How do you grip a helical surface that is both greasy and charged? This site on a bacterial DUF3291 domain-containing protein sets exposed aromatic and branched side chains among arginines and lysines, so a binder must cover the former while accommodating the latter.

The target sequence: MSYISITGLKPKGIIGFFRFWRFAIPSFEQAKKAKGIQFCEVKRIQGHQCTLTVWESRDAMLDFMRSGVHLKAMKSFRRIATGRTFGYESESIPTWAEAFKLLQEKGKYY

The starting design, an 87-residue minibinder: ELKHLSPADLLAKFIAAALYAAAKEDKGNKKVAKKLLKAFADYINPSPKKFFKILEDFANNDKDLSKELKDDILSFIKTFKKAFDEQ

Backbone model:
């Protein structure tokens, strides 16, 4: 059983773009090295910068989310982007079509 | 061919496409956004190095950039380079 985390953010204009990636790049690189990470992929869908991560447990994902680099990124994103996040337990990795649908239907706004 | 690109190169290409989209949709900084799109107009699929060079030259030379936006662009470039310098 793995924990699936899906995030989709749309930066607000060019200012939002540069600020989003200034924080998102180190957060993404840290996620790839995080304890308990099993899968990490990004895709741009309908103007959203989407991230799909798979973790060995929800606790592993939460430990990453509480890290200083990711925490700074989350605080900044609320001012400079719109979007949603959704997490759930599953034994299979969703396709991007499935992940985006789940995000749109069940995602919680930032 | 894509299998020969470094992770940094793949991410840079992803980010470049996203910049183009963000500039096309910008409402608050339209003049700067149009200039930015024009700066890339002569380059089809620029290499990651070329992408960052064009962007750095734009940030340093454009007279309509606010100090804040100039700093945001330069900080982004610095952040990307730092993340991959140790590779």
């Amino acid at each position: 059983m793995s924990y699936i985390s899906i995030t989709g953010l749309k930066p607000k204009g060019i200012i939002g773009f540069f600020r989003f990636w200034r924080f998102a790049i180190p957060s993404f690189e840290q996620a790839k090295k995080a304890k308990g990470i099993q899968f990490c992929e990004v895709k741009r869908i309908q103007g959203h910068q989407c991230t799909l991560t798979v973790w060995e447990s929800r606790d592993a994902m939460l430990d990453f989310m509480r890290s200083g680099v990711h925490l700074k990124a989350m605080k900044s994103f609320r001012r400079i982007a719109t979007g949603r996040t959704f997490g759930y337990e599953s034994e299979s990795i969703p396709t991007w079509a499935e992940a985006f649908k789940l995000l749109q239907e069940k995602g919680k706004y930032y | 061919e894509l299998k020969h690109l470094s992770p940094a190169d793949l991410l840079a290409k992803f980010i470049a496409a996203a910049l183009y989209a963000a500039a096309k949709e910008d409402k608050g900084n339209k003049k700067v956004a149009k200039k930015l799109l024009k700066a890339f107009a002569d380059y089809i699929n620029p290499s990651p190095k070329k992408f960052f060079k064009i962007l750095e030259d734009f940030a340093n030379n454009d007279k309509d950039l606010s100090k804040e936006l100039k700093d945001d662009i330069l900080s982004f470039i610095k952040t990307f380079k730092k993340a991959f310098d140790e590779q």

The binder meets the target mainly through helices 1 and 4 and the loop after helix 1. Each candidate carries several binder replacements and is compared with the reference, the best design so far. However plausible they look, all structures and binding effects here are computed, not measured.

## Positions 17, 72, 73 and 84

Tighter or looser binding after p.Ala17Glu/p.Asp72Ala/p.Ile73Met/p.Phe84Tyr? Tighter, the prediction says. Ala72 gives up a salt bridge to target Arg19, but binder Glu68 keeps its own and now also packs against target Ile15 and Arg19. Met73 covers target Phe18 as isoleucine did, while Glu17 and Tyr84 make no lasting contact. No single replacement can claim the gain, and all four enter the reference.

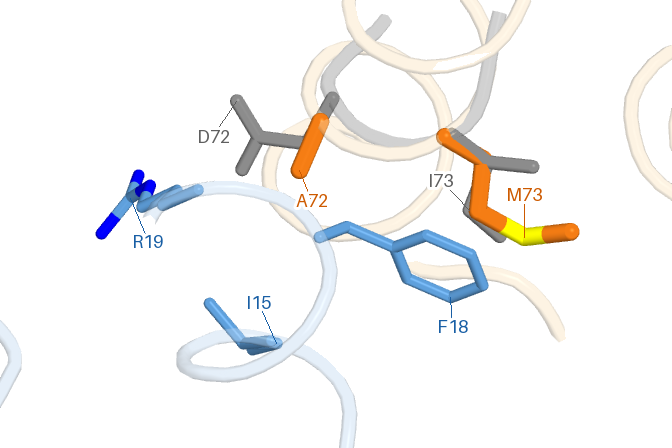
Replacements p.Asp72Ala/p.Ile73Met near target Ile15, Phe18 and Arg19, with old side chains gray, new ones orange and target residues blue. Each close-up shows one of several predicted models, with close polar atoms joined by dashes; a bond that most other predictions lack is treated as absent in the text.

## Positions 11, 19, 69 and 75

Is binding preserved in the p.Leu11Ile/p.Leu19Met/p.Leu69Gln/p.Ser75Gln candidate? No, predicted binding falls sharply, with no reliable placement on the target. In the reference, Leu69 nestles against target Ile14, Ile15 and Phe18, where a polar amide probably fits poorly. Leu19's packing on target Phe17 and Phe18 and Ser75's hydrogen bond to target Arg22 are also at stake.

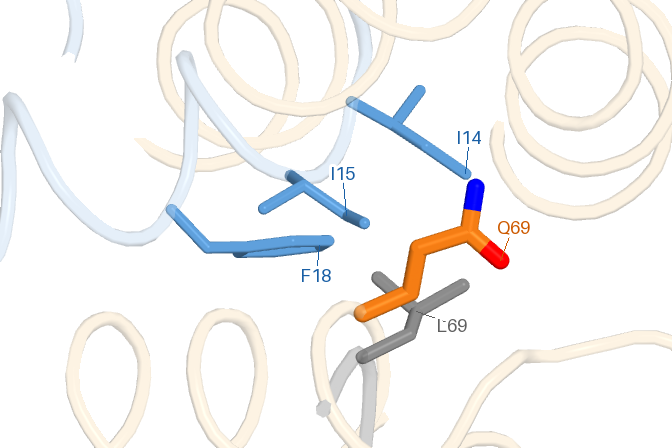
Replacement p.Leu69Gln, overlaid on the earlier pose, beside target Ile14, Ile15 and Phe18.

## Positions 26 and 73

Does p.Asp26His/p.Met73Ala give better affinity than the reference has? No, far poorer predicted affinity, and no dependable pose. The binder's loop residue Asp26 hydrogen-bonds to the backbone of target Ile14, which histidine may not manage. Alanine is also probably too short to replace Met73 against target Phe18.

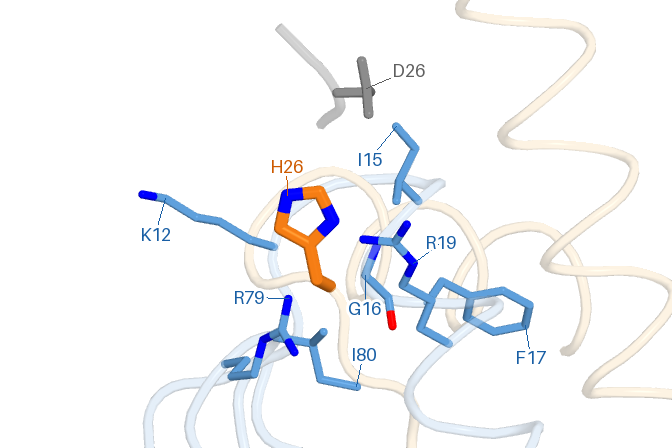
Replacement p.Asp26His, overlaid on the earlier pose, with target residues including Lys12, Ile15, Gly16 and Phe17.

## Positions 11, 68, 72 and 76

Tighter or looser after p.Leu11Val/p.Glu68Gln/p.Ala72Met/p.Phe76Met? Looser, as modelled. Val11 reaches target Phe28 and Met72 packs on target Ile15 and Arg19, but neutral Gln68 loses the Arg19 salt bridge. Met76 keeps target Phe18 and Trp21 and adds Phe17 and Arg22, yet lets go of Ile25. The new contacts apparently do not repay the losses.

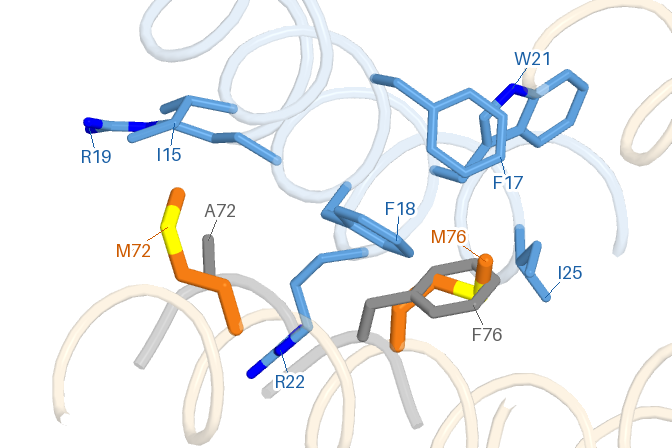
Replacements p.Ala72Met/p.Phe76Met among target Ile15, Phe18, Arg19, Trp21 and Ile25.

## Positions 14, 26, 55 and 69

Does binding survive p.Phe14Tyr/p.Asp26Gln/p.Leu55Gln/p.Leu69Val? No, it is predicted to be much weaker, and the complex is uncertain. Binder Phe14 lies against target Trp21, Val42, Lys43 and Arg44, where an added hydroxyl may not fit. The other replacements remove the loop's carboxylate and make two leucines on target Phe18 polar or shorter. Any could be responsible.

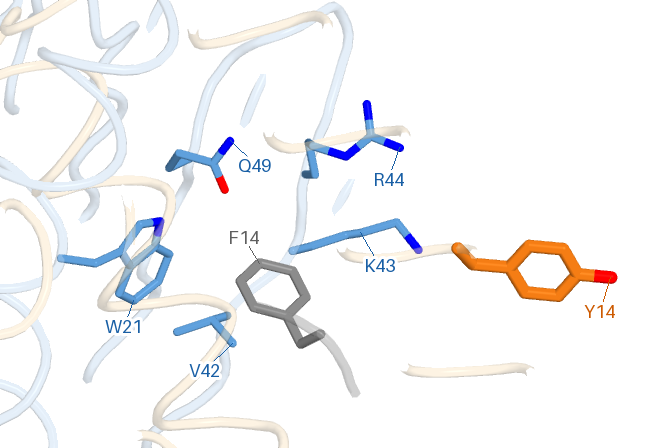
Replacement p.Phe14Tyr, overlaid on the earlier pose, beside target Trp21, Val42, Lys43 and Arg44.

## Positions 15 and 76

Does p.Ile15Thr/p.Phe76Asp improve on the reference's affinity? No, computed affinity is far poorer, with no convincing docking. Binder Ile15 and Phe76 together cover target Phe17, Phe18, Trp21 and Ile25. Burying a hydroxyl and a charge there would strip them of water, probably with little in return.

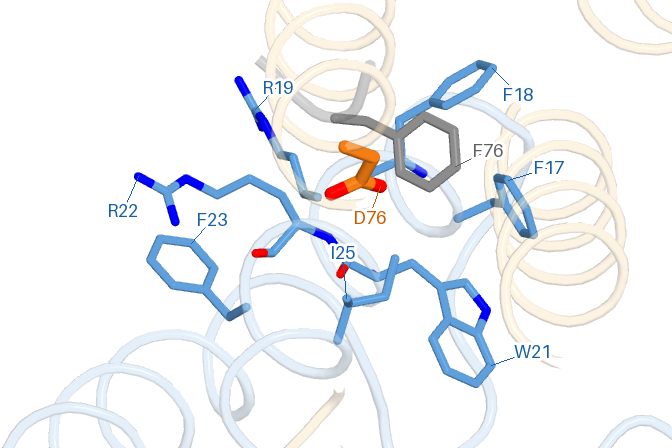
Replacement p.Phe76Asp, overlaid on the earlier pose, near target Phe18, Trp21, Arg22 and Ile25.

## Positions 76, 79 and 87

Tighter or looser after p.Phe76Met/p.Thr79Asp/p.Gln87Met? The prediction is looser. Met76 again misses target Ile25. Asp79 trades packing on target Arg22 and Pro26 for a salt bridge to Arg22, while hydrogen bonds from binder Ser75 to Arg22 and Gln87 to target Glu29 disappear. An exposed charge pair seems insufficient compensation.

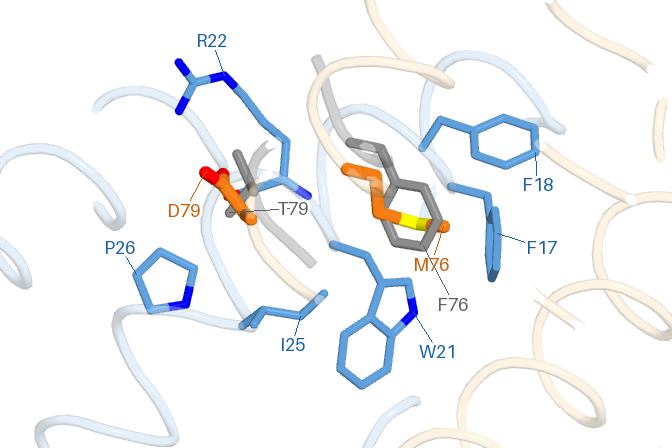
Replacements p.Phe76Met/p.Thr79Asp beside target Trp21, Arg22, Ile25 and Pro26.

## Positions 19, 68 and 76

Is binding preserved with p.Leu19Phe/p.Glu68Asp/p.Phe76Val? No, it is reduced in the model. Phe19 keeps leucine's partners. Asp68 retains the salt bridge to target Arg19 but loses the packing on target Ile15 and Arg19, suggesting that length matters alongside charge. Val76, like methionine, touches target Arg22 instead of Ile25.

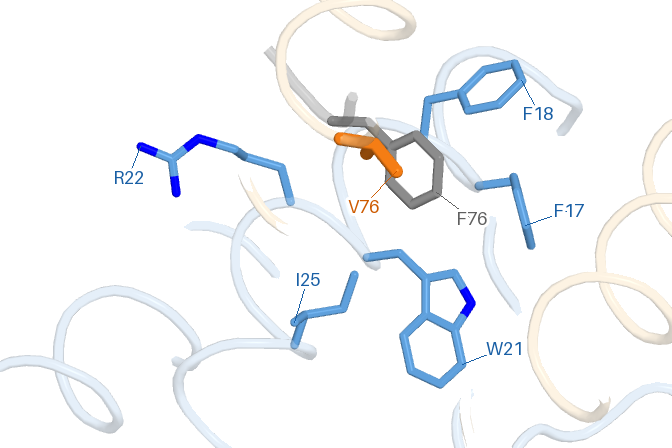
Replacement p.Phe76Val near target Phe18, Trp21, Arg22 and Ile25.

## Positions 18 and 69

Does p.Ala18Val/p.Leu69Trp give better affinity? No, it is expected to be far poorer, and no pose is trustworthy. Binder Ala18 sits against target Phe17, and Leu69 against target Ile14, Ile15 and Phe18. Both replacements stay hydrophobic but add bulk, so crowding is a plausible cause.

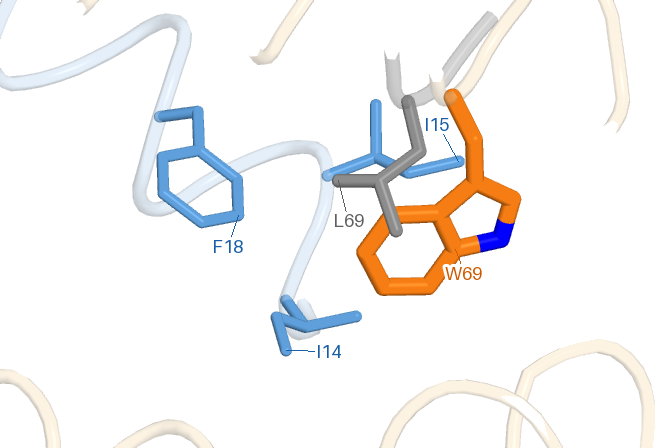
Replacement p.Leu69Trp beside target Ile14, Ile15 and Phe18.

## Positions 11, 26, 68 and 75

Tighter or looser after p.Leu11Phe/p.Asp26Ser/p.Glu68Ile/p.Ser75Tyr? Much looser by prediction, with the binder's placement unresolved. The carboxylates that engage target Arg19 and the Ile14 backbone both go, and large rings arrive near target Glu29 and Arg22. Lost polar anchors, added bulk or both could explain it.

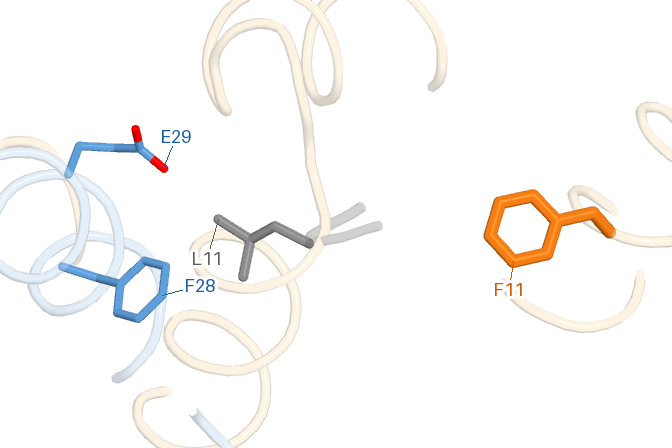
Replacement p.Leu11Phe, overlaid on the earlier pose, near target Phe28 and Glu29.

## Positions 26 and 83

Is binding preserved in the p.Asp26Glu/p.Ala83Thr candidate? Preserved and improved, according to the prediction. Glu26 loses contact with target Gly13 but keeps the packing and backbone hydrogen bond at target Ile14. Thr83 packs on target Ile25 and Glu29, which alanine only grazed. Binder Tyr84 now touches Ile25 and hydrogen-bonds to Glu29, and Leu11 reaches target Trp21. This becomes the reference.

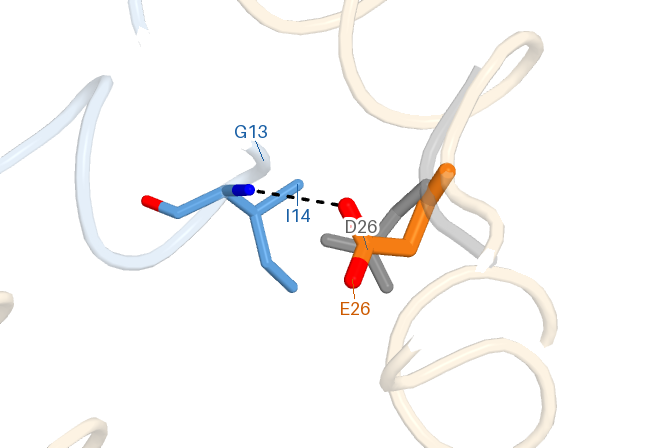
Replacement p.Asp26Glu beside target Gly13 and Ile14.

## Positions 26 and 68

Does p.Glu26Lys/p.Glu68His beat the reference's affinity? No, modelled affinity is far poorer. Lys26 no longer holds target Ile14, and His68 merely brushes target Ile15 and Arg19, without a salt bridge. Binder Ile15 and Leu19 also lose some packing. Both positions appear to suit an acid, though this pair cannot separate their effects.

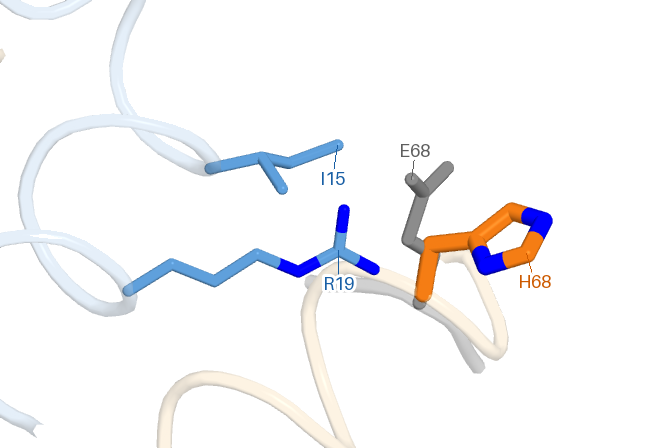
Replacement p.Glu68His near target Ile15 and Arg19.

## Positions 10, 18 and 21

Tighter or looser after p.Leu10Arg/p.Ala18Gly/p.Ala21Glu? Tighter, as computed. Glu21 packs and forms a salt bridge with target Arg44, which alanine scarcely reached. Gly18 eases off target Phe17, perhaps making room as the backbone of binder Phe14 gains a hydrogen bond to Arg44. Binder Glu25 pairs with target Lys10, while Arg10 has no steady partner. All three replacements are carried forward.

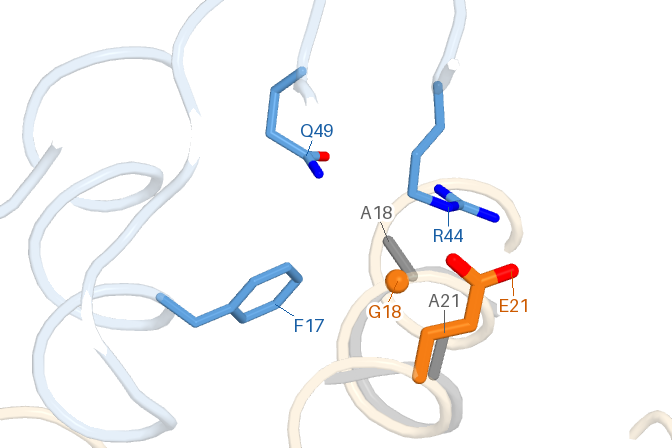
Replacements p.Ala18Gly/p.Ala21Glu near target Phe17, Arg44 and Gln49.

## Positions 21, 25 and 73

Does binding hold up under p.Glu21His/p.Glu25Ala/p.Met73Ile? No, predicted binding is reduced. His21 and Ala25 forfeit the salt bridges to target Arg44 and Lys10, while Ile73 still packs on target Phe18. The lost charge pairs are the likelier explanation.

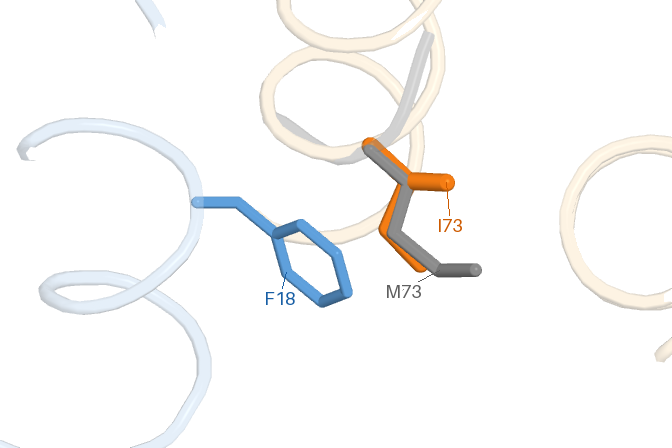
Replacement p.Met73Ile against target Phe18.

## Positions 1, 11 and 23

Does p.Glu1Ser/p.Leu11Met/p.Ala23Leu give better affinity? Yes, better predicted affinity. Flexible Met11 keeps target Trp21 and adds Phe28, and Leu23 packs on target Ile14, which alanine hardly met. Position 1 stays out of contact. The extra hydrophobic cover seems to outweigh the loss of binder Glu25's bridge to target Lys10, and this candidate becomes the reference.

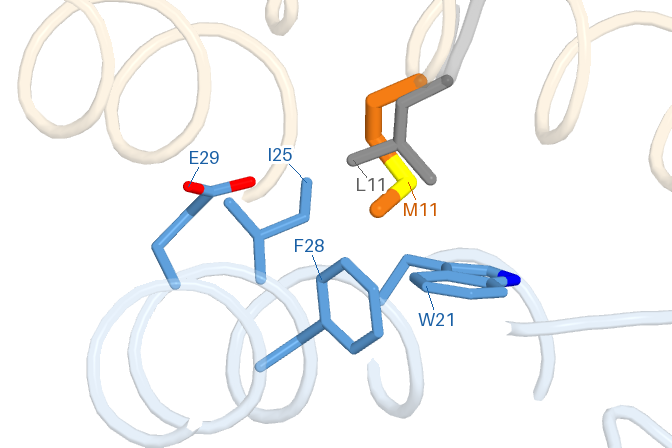
Replacement p.Leu11Met among target Trp21, Ile25, Phe28 and Glu29.

## Positions 14, 15 and 72

Tighter or looser after p.Phe14Asp/p.Ile15Leu/p.Ala72Lys? Much looser in the prediction. Asp14 keeps none of phenylalanine's contacts, despite the positive target Lys43 and Arg44 nearby. Leu15 retains target Trp21 but loses Phe17 and Ile25, so shape probably matters as well as hydrophobicity. Lys72 only skims target Ile15, and binder Glu68 loses its packing.

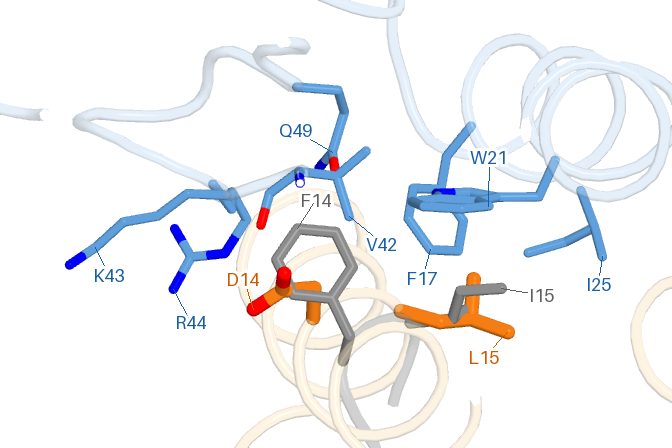
Replacements p.Phe14Asp/p.Ile15Leu near target Phe17, Trp21, Ile25, Lys43 and Arg44.

## Positions 17, 18, 76 and 80

Is binding preserved with p.Glu17Lys/p.Gly18Ala/p.Phe76Tyr/p.Phe80Val? No, it is predicted to weaken. Tyr76 exchanges target Ile25 for Arg22, and the smaller Val80 barely reaches Ile25. Ala18 regains target Phe17, but Lys17 loses a faint contact with target Arg44, and binder Phe14's backbone hydrogen bond to Arg44 goes too. The reference stands.

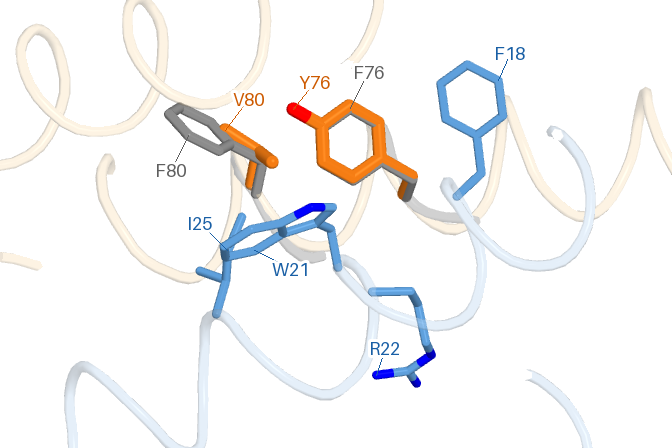
Replacements p.Phe76Tyr/p.Phe80Val beside target Phe18, Trp21, Arg22 and Ile25.

## What the target asks for

The best design is the p.Glu1Ser/p.Leu11Met/p.Ala23Leu candidate, which inherits the earlier accepted replacements. It has a confidently modelled interface and is predicted to bind far better than the start.

Its sequence: SLKHLSPADRMAKFIAEGLYEALKEEKGNKKVAKKLLKAFADYINPSPKKFFKILEDFANNDKDLSKELKDAMLSFIKTFKKTYDEQ

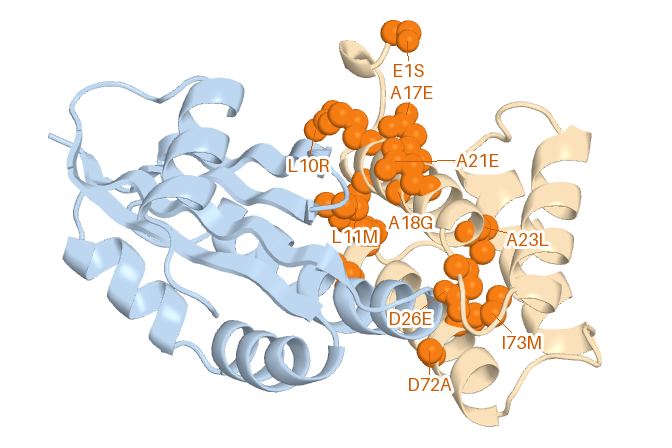
The final complex, with the target pale blue, the binder pale orange and side chains that differ from the start as orange spheres.

Because replacements always come in groups, preferences at single positions remain inferences. The predictions favor a closely fitted hydrophobic center: binder Phe14, Ile15, Leu19, Leu55, Leu69, Met73, Phe76 and Phe80 over target Phe17, Phe18, Trp21 and Ile25. Every candidate that replaces Phe14, Ile15, Leu69 or Phe76 fares worse, even with another hydrophobic residue.

At the edges, they favor longer side chains at binder Met11, Leu23 and Thr83, reaching target Phe28, Ile14 and Ile25 respectively, with Tyr84 hydrogen-bonding to target Glu29. They also favor glutamates at binder 26 for the target Ile14 backbone, at 68 for Arg19 and probably at 21 for Arg44. The things to avoid are polar or charged groups in the center, extra bulk at binder 18 and 69, and giving up good packing for a salt bridge alone.